# Design review: a nanobody against chemosensory protein CSP2

The site on chemosensory protein CSP2, from Olethreutinae moths, poses a problem of mixed chemistry. Its helices and loops place hydrophobic side chains beside acidic and basic ones, so a binder has to cover the nonpolar surface without leaving buried polar groups unpaired. The binder here is a nanobody (VHH). All structures and binding outcomes below are computed predictions, not measurements.

Target sequence: MRLLILLSLGLFAGTMAGDIEDMFKVDPEPLLKDQDKWKVLFECLMDRAPCGEYQIVRDTLPKVLASKCEQCTPEQKEKLDNVVKAYLDKYPKDYAEIMNKYFPKPE

Starting nanobody: EVQLLESGGGLVQPGGSLRLSCAASGFNFDFYEMSWVRQAPGKGPEWVSGISAVLGSTYYADSVKGRFTISRDNSKNTLYLQMNSLRAEDTAVYYCARGGRDDLERLMNKKYRGQGTLVTVSS

The predicted pose of the binder on its target:
Amino acid sequence: MRLLILLSLGLFAGTMAGDIEDMFKVDPEPLLKDQDKWKVLFECLMDRAPCGEYQIVRDTLPKVLASKCEQCTPEQKEKLDNVVKAYLDKYPKDYAEIMNKYFPKPE
Amino acid sequence: EVQLLESGGGLVQPGGSLRLSCAASGFNFDFYEMSWVRQAPGKGPEWVSGISAVLGSTYYADSVKGRFTISRDNSKNTLYLQMNSLRAEDTAVYYCARGGRDDLERLMNKKYRGQGTLVTVSS
Repeated sequence: MRLLILLSLGLFAGTMAGDIEDMFKVDPEPLLKDQDKWKVLFECLMDRAPCGEYQIVRDTLPKVLASKCEQCTPEQKEKLDNVVKAYLDKYPKDYAEIMNKYFPKPE
Repeated sequence: EVQLLESGGGLVQPGGSLRLSCAASGFNFDFYEMSWVRQAPGKGPEWVSGISAVLGSTYYADSVKGRFTISRDNSKNTLYLQMNSLRAEDTAVYYCARGGRDDLERLMNKKYRGQGTLVTVSS
């Protein structure tokens, strides 16, 4: 194999734990207080707009939710539960759209 | 309208077990944190256990940790509470409720809870 292929494979071996840590660096508080900032993330998660600074969330959150945060620390798991609850309370319609996209209920 | 129907209560001896069920309808069950709340005769309500919507994380009051297990089956829109090692102080009406520990008043609002099922632990 060429050296570039081997380096690419090695660089691809980044950890899920590192991605989770990076996702949690995104502060949820401004999103709860500012609907325009929330809309940027929301449209990104719905694949209707570029993600910009939220790309780590778009790439990581679906995997975290699908695995039920199995690689999260207990503190990260509780924080995510609280954030999900807060967004449901603040943005219930948008929350429902996100949930329907990523966790569709079988007919 | 949120509709919740509890079942599985009854009379049991100390040390015994019961399994409570709660059938949910009228809302998207999968999206919401669910709780069990109990109220003993002449006492105020007490949050017992909760299970988060997406992650399925389980939470328990200190008084029931290690004895009670909450679970949910989203395909059946059903919430469960397995109660083991029951004690006389567990005697109460148990309510299934939509929501979490942070808002016990909402959990006891009839719009968000069922009618309750009575658990009596007595010799």

Residues are numbered sequentially along each chain, not by an antibody scheme. At the start, CDR1 lies against the target's Tyr95 and Met99, CDR2 gathers around its Asp81, and CDR3 reaches its Lys85. Each round makes one substitution in the template, meaning the best design so far.

## Round 1: leucine 55 to isoleucine

Leu55, in CDR2, rests against the target's Lys68, Cys69, Leu80 and Asp81. With isoleucine there, predicted affinity comes out ahead of the starting design, and the variant becomes the template.

Ile55 keeps the target's Cys69 and Leu80 and exchanges Lys68 and Asp81 for Lys77. The two side chains are isomers, so the gain probably reflects shape, with branching nearer the backbone suiting this surface.

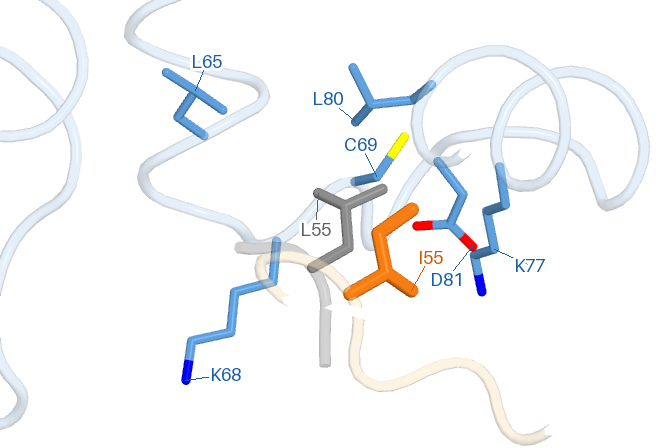
Leucine 55 to isoleucine, with the old side chain in gray, the new one in orange and target residues, including Cys69, Lys77 and Leu80, in blue. The close-ups each come from a single predicted structure, whose polar contacts are dashed; the description keeps to bonds found in a majority of the models.

## Round 2: serine 52 to arginine

Ser52, in CDR2, hydrogen-bonds to the target's Asp81. The arginine variant is predicted to bind worse and is dropped.

Arg52 forms a salt bridge with the target's Asp81 and hydrogen-bonds to its backbone and to Asn82, which hardly explains a loss. The binder's Phe31 does lose touch with the target's Phe103, so fitting arginine into this template may carry a cost elsewhere.

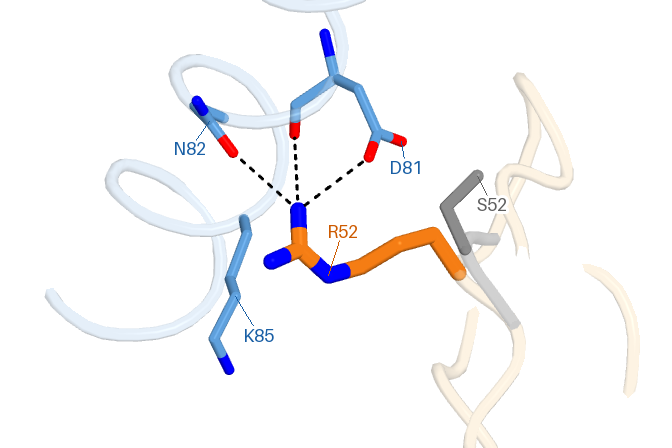
Serine 52 to arginine, beside the target's Asp81, Asn82 and Lys85.

## Round 3: serine 57 to isoleucine

Ser57 is another CDR2 hydrogen-bond partner of the target's Asp81. Swapping in isoleucine is expected to leave a weaker binder, so serine stays.

Ile57 lies against the target's Lys77 and Asp81, but its side chain cannot donate a hydrogen bond. Covering a carboxylate with hydrocarbon while removing one of its partners is the likely penalty.

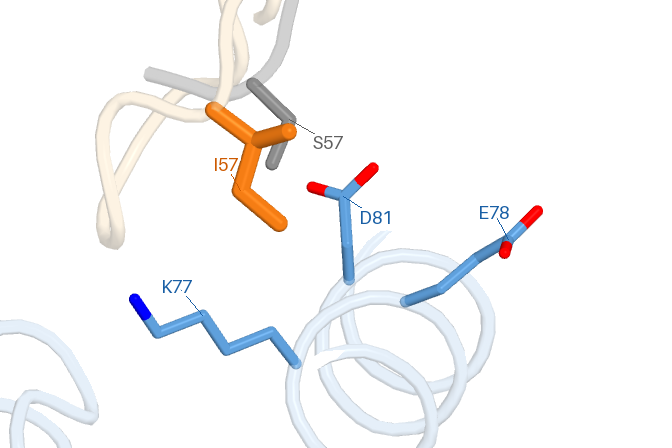
Serine 57 to isoleucine, with the target's Lys77, Glu78 and Asp81.

## Round 4: valine 54 to tyrosine

Val54, in CDR2, makes nonpolar contact with the target's Leu65 and Phe103. The computed affinity of the tyrosine variant falls behind that of the template, which is kept.

Tyr54 leaves the target's Leu65, touches Met99 and Phe103, and makes a backbone hydrogen bond to Lys68. The binder's Phe31 meanwhile loses the target's Asn100 and Phe103, suggesting that the large ring disturbs neighbouring packing.

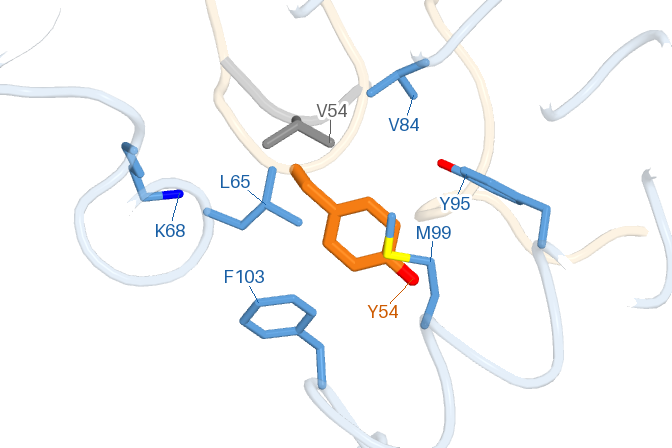
Valine 54 to tyrosine, among the target's Leu65, Lys68, Met99 and Phe103.

## Round 5: asparagine 28 to arginine

Asn28, in CDR1, only grazes the target's Asn100. The arginine variant is a keeper, with better predicted binding, and becomes the template.

Arg28 merely brushes the target's Asn100 and Pro106, while the binder's framework residue Asn74 gains contact with Pro106. A longer reach toward the target's C-terminal loop may help, but such light contacts do not settle the reason.

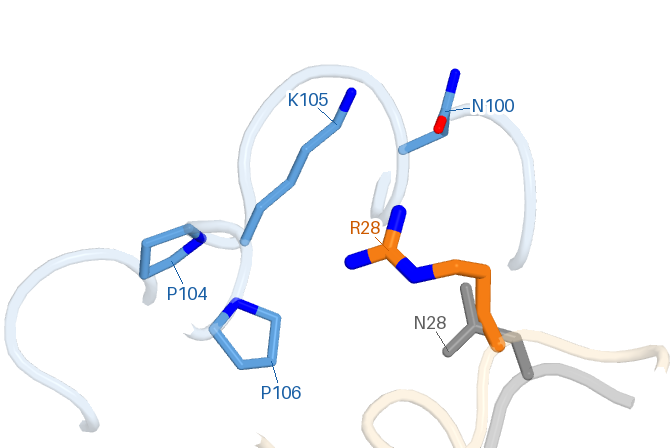
Asparagine 28 to arginine, near the target's Asn100, Pro104, Lys105 and Pro106.

## Round 6: asparagine 109 to aspartate

Asn109, in CDR3, has no lasting contact with the target. Putting aspartate there weakens modelled binding, and the substitution is not kept.

Asp109 makes no lasting contact either. Several CDR1 contacts shift, with the binder's Asp30 losing the target's Phe103 and Pro106, but nothing local accounts for the result.

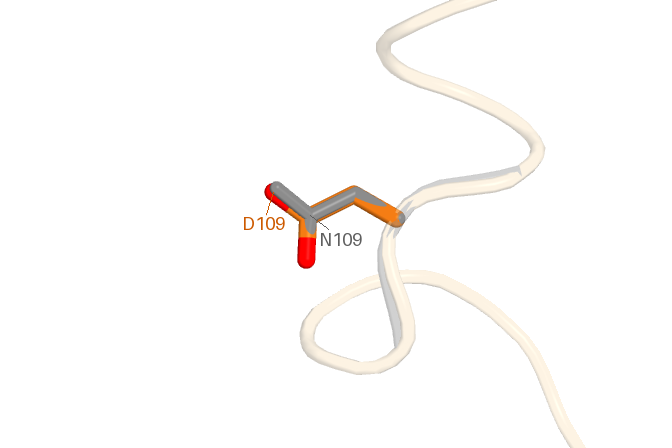
Asparagine 109 to aspartate, with the old binder laid onto the new pose and no target residue near enough to draw.

## Round 7: phenylalanine 31 to isoleucine

Phe31, in CDR1, makes a backbone hydrogen bond to the target's Tyr95 and lies against Ala96, Met99, Asn100 and Phe103. Set against the template, the isoleucine variant comes out ahead in predicted affinity and is carried forward.

Ile31 retains the hydrogen bond and settles on the target's Tyr95, Ala96 and Met99. The binder's Arg28 now hydrogen-bonds to the target backbone at Met99 and Phe103 and touches Lys105. The smaller side chain plausibly covers the hydrophobic patch while giving the arginine room to approach.

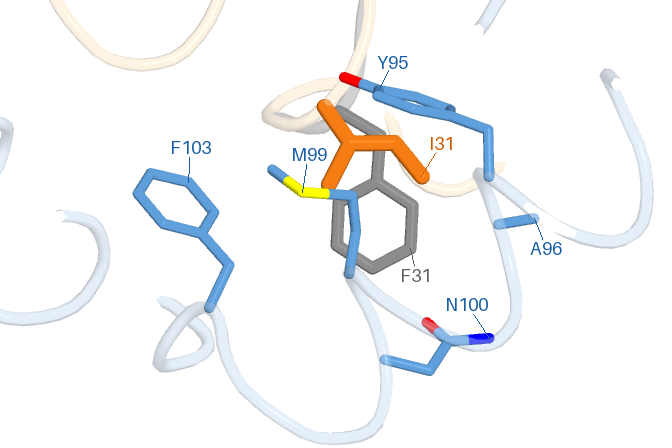
Phenylalanine 31 to isoleucine, with the target's Tyr95, Ala96, Met99, Asn100 and Phe103.

## Round 8: serine 52 to arginine

The binder's Ser52 still hydrogen-bonds to the target's Asp81, in a template that has acquired Arg28 and Ile31 since round 2. This time the arginine variant is predicted to bind better, and it becomes the template.

Arg52 again forms a salt bridge with the target's Asp81 and a hydrogen bond with Asn82, and it also leans on Lys85. Similar local chemistry thus gives the opposite outcome. The remodelled CDR1 probably lets the interface accommodate arginine, although the roles of its two substitutions cannot be separated.

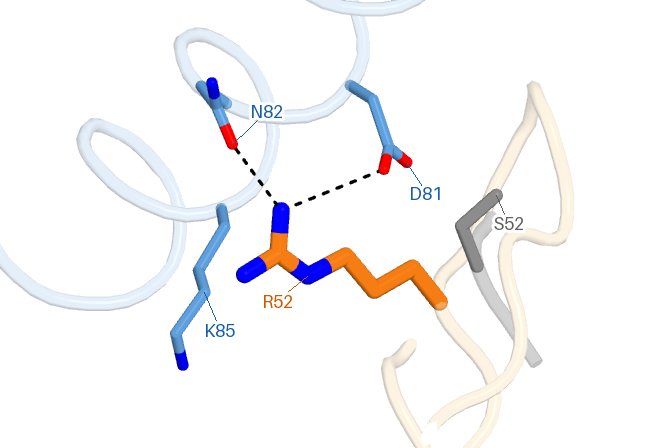
Serine 52 to arginine, with the target's Asp81, Asn82 and Lys85.

## Round 9: arginine 28 to asparagine

The binder's Arg28 now hydrogen-bonds to the target's Asn100 and to the backbone of Met99, Phe103 and Pro104, and rests on Lys105. Restoring asparagine is expected to give a weaker binder, so arginine remains.

Asn28 holds only the bond to the target's Asn100. It seems too short to reach the backbone carbonyls that a guanidinium group can span, and a salt bridge gained between the binder's Asp30 and the target's Lys105 does not compensate.

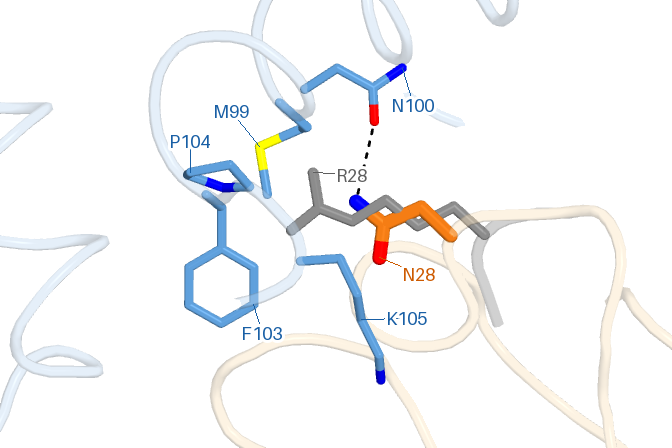
Arginine 28 to asparagine, beside the target's Met99, Asn100, Phe103, Pro104 and Lys105.

## Round 10: tyrosine 32 to phenylalanine

Tyr32, in CDR1, sits against the target's Leu88. The predicted affinity of the phenylalanine variant comes out about even, and the template keeps tyrosine.

Phe32 makes the same contact. The ring apparently does the work here, and the hydroxyl adds little.

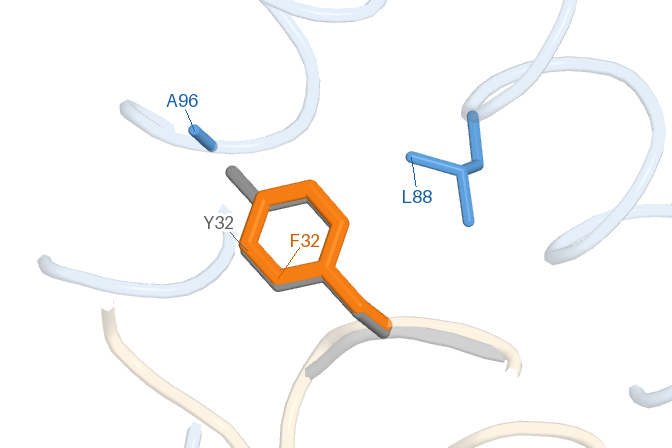
Tyrosine 32 to phenylalanine, with the target's Leu88 and Ala96.

## Round 11: arginine 28 to tyrosine

Arg28 ties CDR1 to the target's Met99, Asn100, Phe103 and Pro104 through hydrogen bonds. The tyrosine variant is dropped, with far worse computed binding.

Tyr28 touches the target's Ala96 and Lys105 but makes none of those bonds, and the binder's Ile31 loses its backbone bond to the target's Tyr95. A rigid ring that also unsettles a neighbour could explain why tyrosine costs more than asparagine.

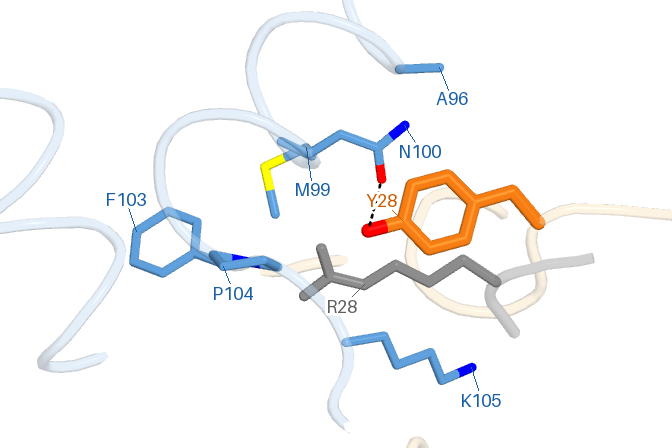
Arginine 28 to tyrosine, among the target's Ala96, Met99, Asn100, Phe103 and Lys105.

## Round 12: isoleucine 31 to threonine

The binder's Ile31 covers the target's Tyr95, Ala96, Met99 and Phe103, with a backbone hydrogen bond to Tyr95. Swapping in threonine is predicted to leave a much weaker binder, and the template stands.

Thr31 retains only the contact with the target's Met99, and the hydrogen bond is gone. Threonine is both shorter and more polar than isoleucine, and either property could be at fault on this largely nonpolar patch.

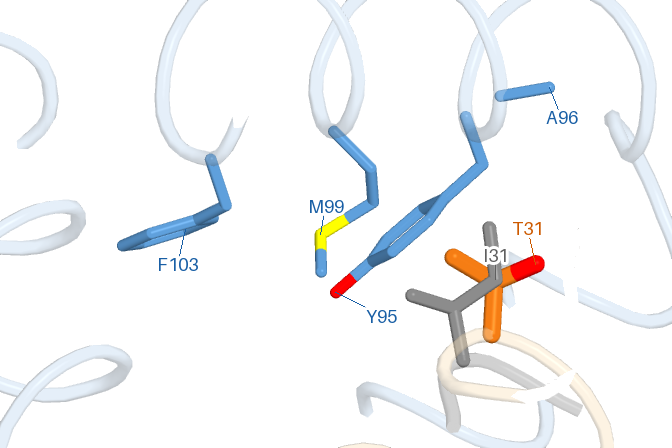
Isoleucine 31 to threonine, with the target's Tyr95, Ala96, Met99 and Phe103.

## Round 13: isoleucine 31 to phenylalanine

This substitution restores the starting residue where the binder's Ile31 meets the target's Tyr95, Ala96, Met99 and Phe103. Modelled affinity comes out behind the template, so isoleucine stays.

Phe31 keeps the backbone bond to the target's Tyr95, but its ring lies over Met99, Asn100 and Phe103. The binder's Arg28 loses its bonds to the target backbone at Met99 and Pro104. As in round 7, the ring and the arginine appear to compete for space.

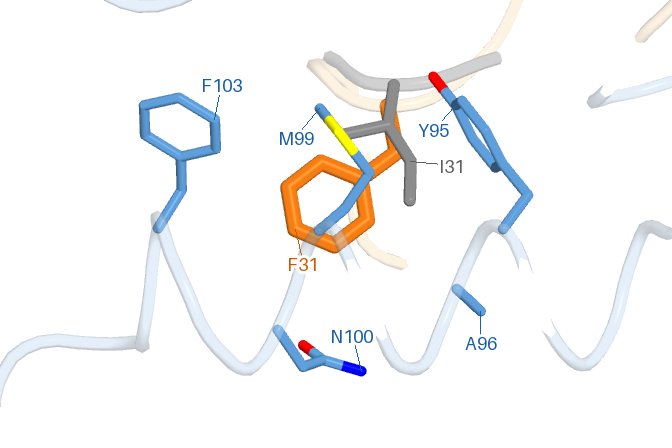
Isoleucine 31 to phenylalanine, beside the target's Tyr95, Met99, Asn100 and Phe103.

## Round 14: serine 57 to asparagine

The binder's Ser57 offers a hydroxyl to the target's Asp81, and asparagine replaces it with a larger amide. The variant is predicted to bind worse and is set aside.

Asn57 touches the target's Asp81, and their hydrogen bond now involves the backbone. The binder's Arg52 ends up near the like-charged target Lys85, and in CDR1 Arg28 loses some of its hydrogen bonds. Polarity alone seems insufficient at position 57, where serine's small size probably matters too.

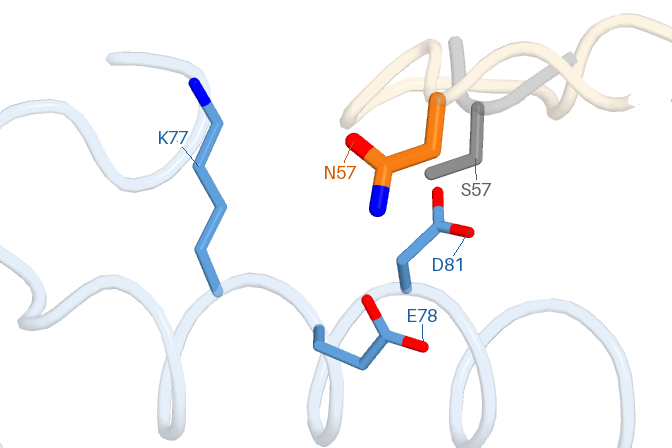
Serine 57 to asparagine, near the target's Lys77, Glu78 and Asp81.

## Round 15: serine 57 to aspartate

Here an acid replaces the CDR2 serine that hydrogen-bonds to the target's Asp81. The swap is expected to leave a far weaker binder and is not carried forward.

Asp57 loses that bond and only skims the target's Lys77. Repulsion from the target's Asp81 is the likely cause, since a hydrogen-bond donor has become a second carboxylate. A new salt bridge between the binder's Arg106 and the target's Asp89 does not rescue it.

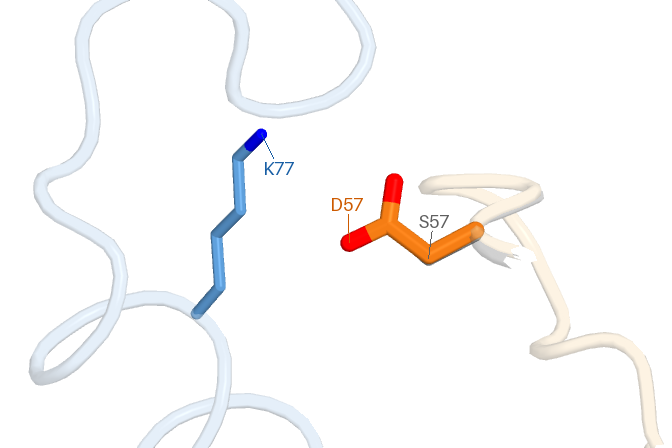
Serine 57 to aspartate, with the old binder laid onto the new pose and the target's Lys77 drawn.

## Round 16: valine 54 to methionine

In this template, the binder's Val54 contacts the target's Val84 and Phe103. The methionine variant comes out far behind in predicted affinity, and valine is retained.

Met54 reaches the target's Leu65, Met99 and Phe103, while the binder's Arg28 and Asp30 lose part of their hold on the target. Tyrosine also disturbs CDR1 from this position, so the problem is probably bulk, even when the side chain is flexible and hydrophobic.

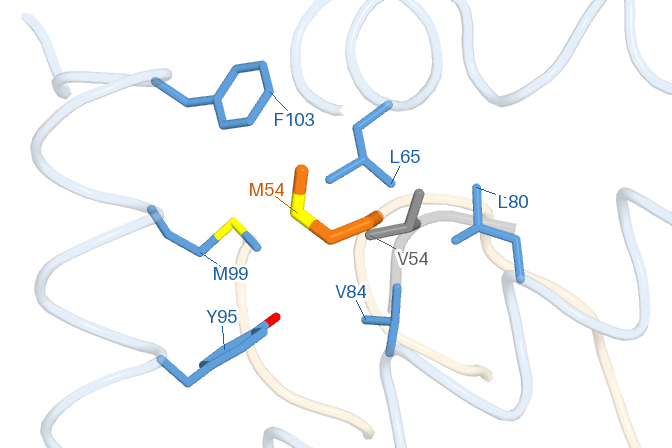
Valine 54 to methionine, among the target's Leu65, Val84, Met99 and Phe103.

## Round 17: aspartate 30 to valine

Asp30, in CDR1, lies against the target's Phe103 and Pro106. The valine variant is computed to bind far worse and is dropped.

Val30 keeps only the target's Phe103, which the binder's Ile31 no longer touches. These small changes do not fully explain so large a loss. Aspartate's charge may be useful near the target's Lys105, although the two form no salt bridge in the template.

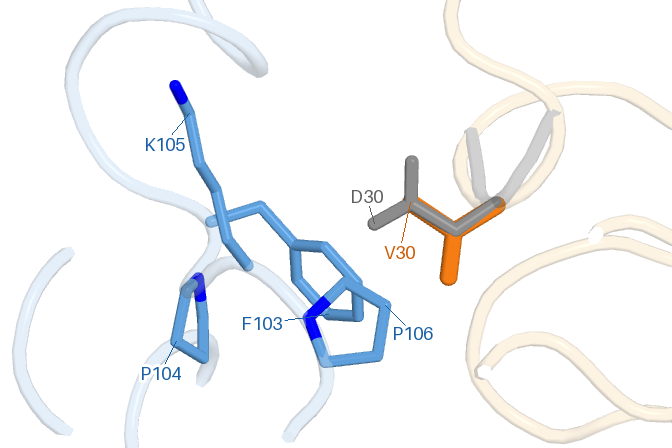
Aspartate 30 to valine, with the target's Phe103, Pro104, Lys105 and Pro106.

## Round 18: isoleucine 31 to valine

Valine trims one carbon from the binder's Ile31, which spans the target's Tyr95, Ala96, Met99 and Phe103. The substitution is predicted to leave a much weaker binder, so the template is unchanged.

Val31 touches only the target's Met99 and loses the backbone bond to Tyr95, just as threonine does. Because valine is nonpolar, insufficient reach is the likelier explanation for both results.

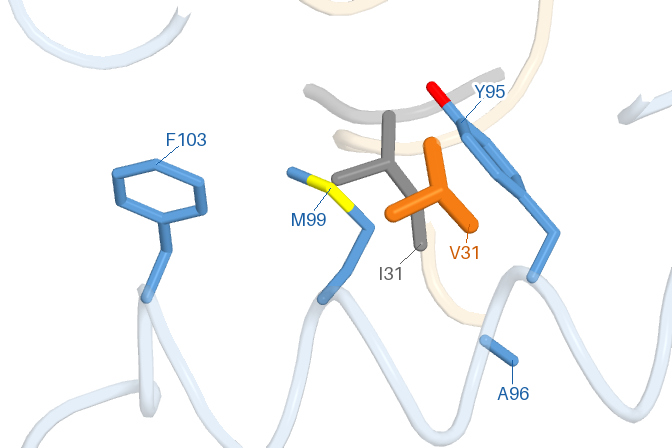
Isoleucine 31 to valine, beside the target's Tyr95, Ala96, Met99 and Phe103.

## The final design

The best design carries four substitutions: leucine 55 to isoleucine, asparagine 28 to arginine, phenylalanine 31 to isoleucine and serine 52 to arginine. It is predicted to bind far better than the starting nanobody, and its interface is modelled with confidence.

Final sequence: EVQLLESGGGLVQPGGSLRLSCAASGFRFDIYEMSWVRQAPGKGPEWVSGIRAVIGSTYYADSVKGRFTISRDNSKNTLYLQMNSLRAEDTAVYYCARGGRDDLERLMNKKYRGQGTLVTVSS

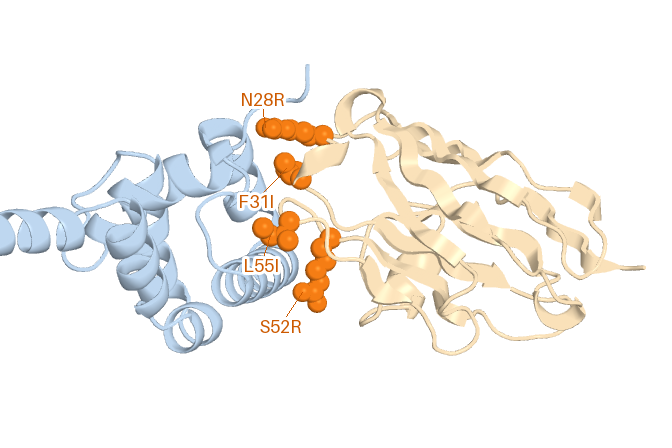
The whole final complex, with the target in pale blue, the binder in pale orange and the side chains that differ from the start as orange spheres.

## What this target wants from a binder

In CDR1, the predictions favor a long hydrogen-bond donor at position 28, where arginine engages the target backbone at Met99, Phe103 and Pro104. They favor isoleucine at 31, apparently long enough to cover the patch around the target's Tyr95 without crowding that arginine. Aspartate is preferred to valine at 30, and either tyrosine or phenylalanine serves at 32.

In CDR2, they favor surrounding the target's Asp81 with donors: the binder's Arg52, Ser57 and the unvaried Tyr59. Arg52 helps only in the template that already has Arg28 and Ile31, so a rejected substitution can merit another try once the interface changes. Compact branched side chains, valine at 54 and isoleucine at 55, suit the adjoining nonpolar surface. The binder's Glu33 and Asp102 form salt bridges with the target's Lys85 but also lie near its like-charged Asp89, and neither position has been tested.

The predictions argue against bulk at binder position 54, a shorter side chain or phenylalanine at 31, asparagine or tyrosine at 28, and aspartate at 109. At 57 they disfavor every replacement tried for serine, above all an acid facing the target's Asp81.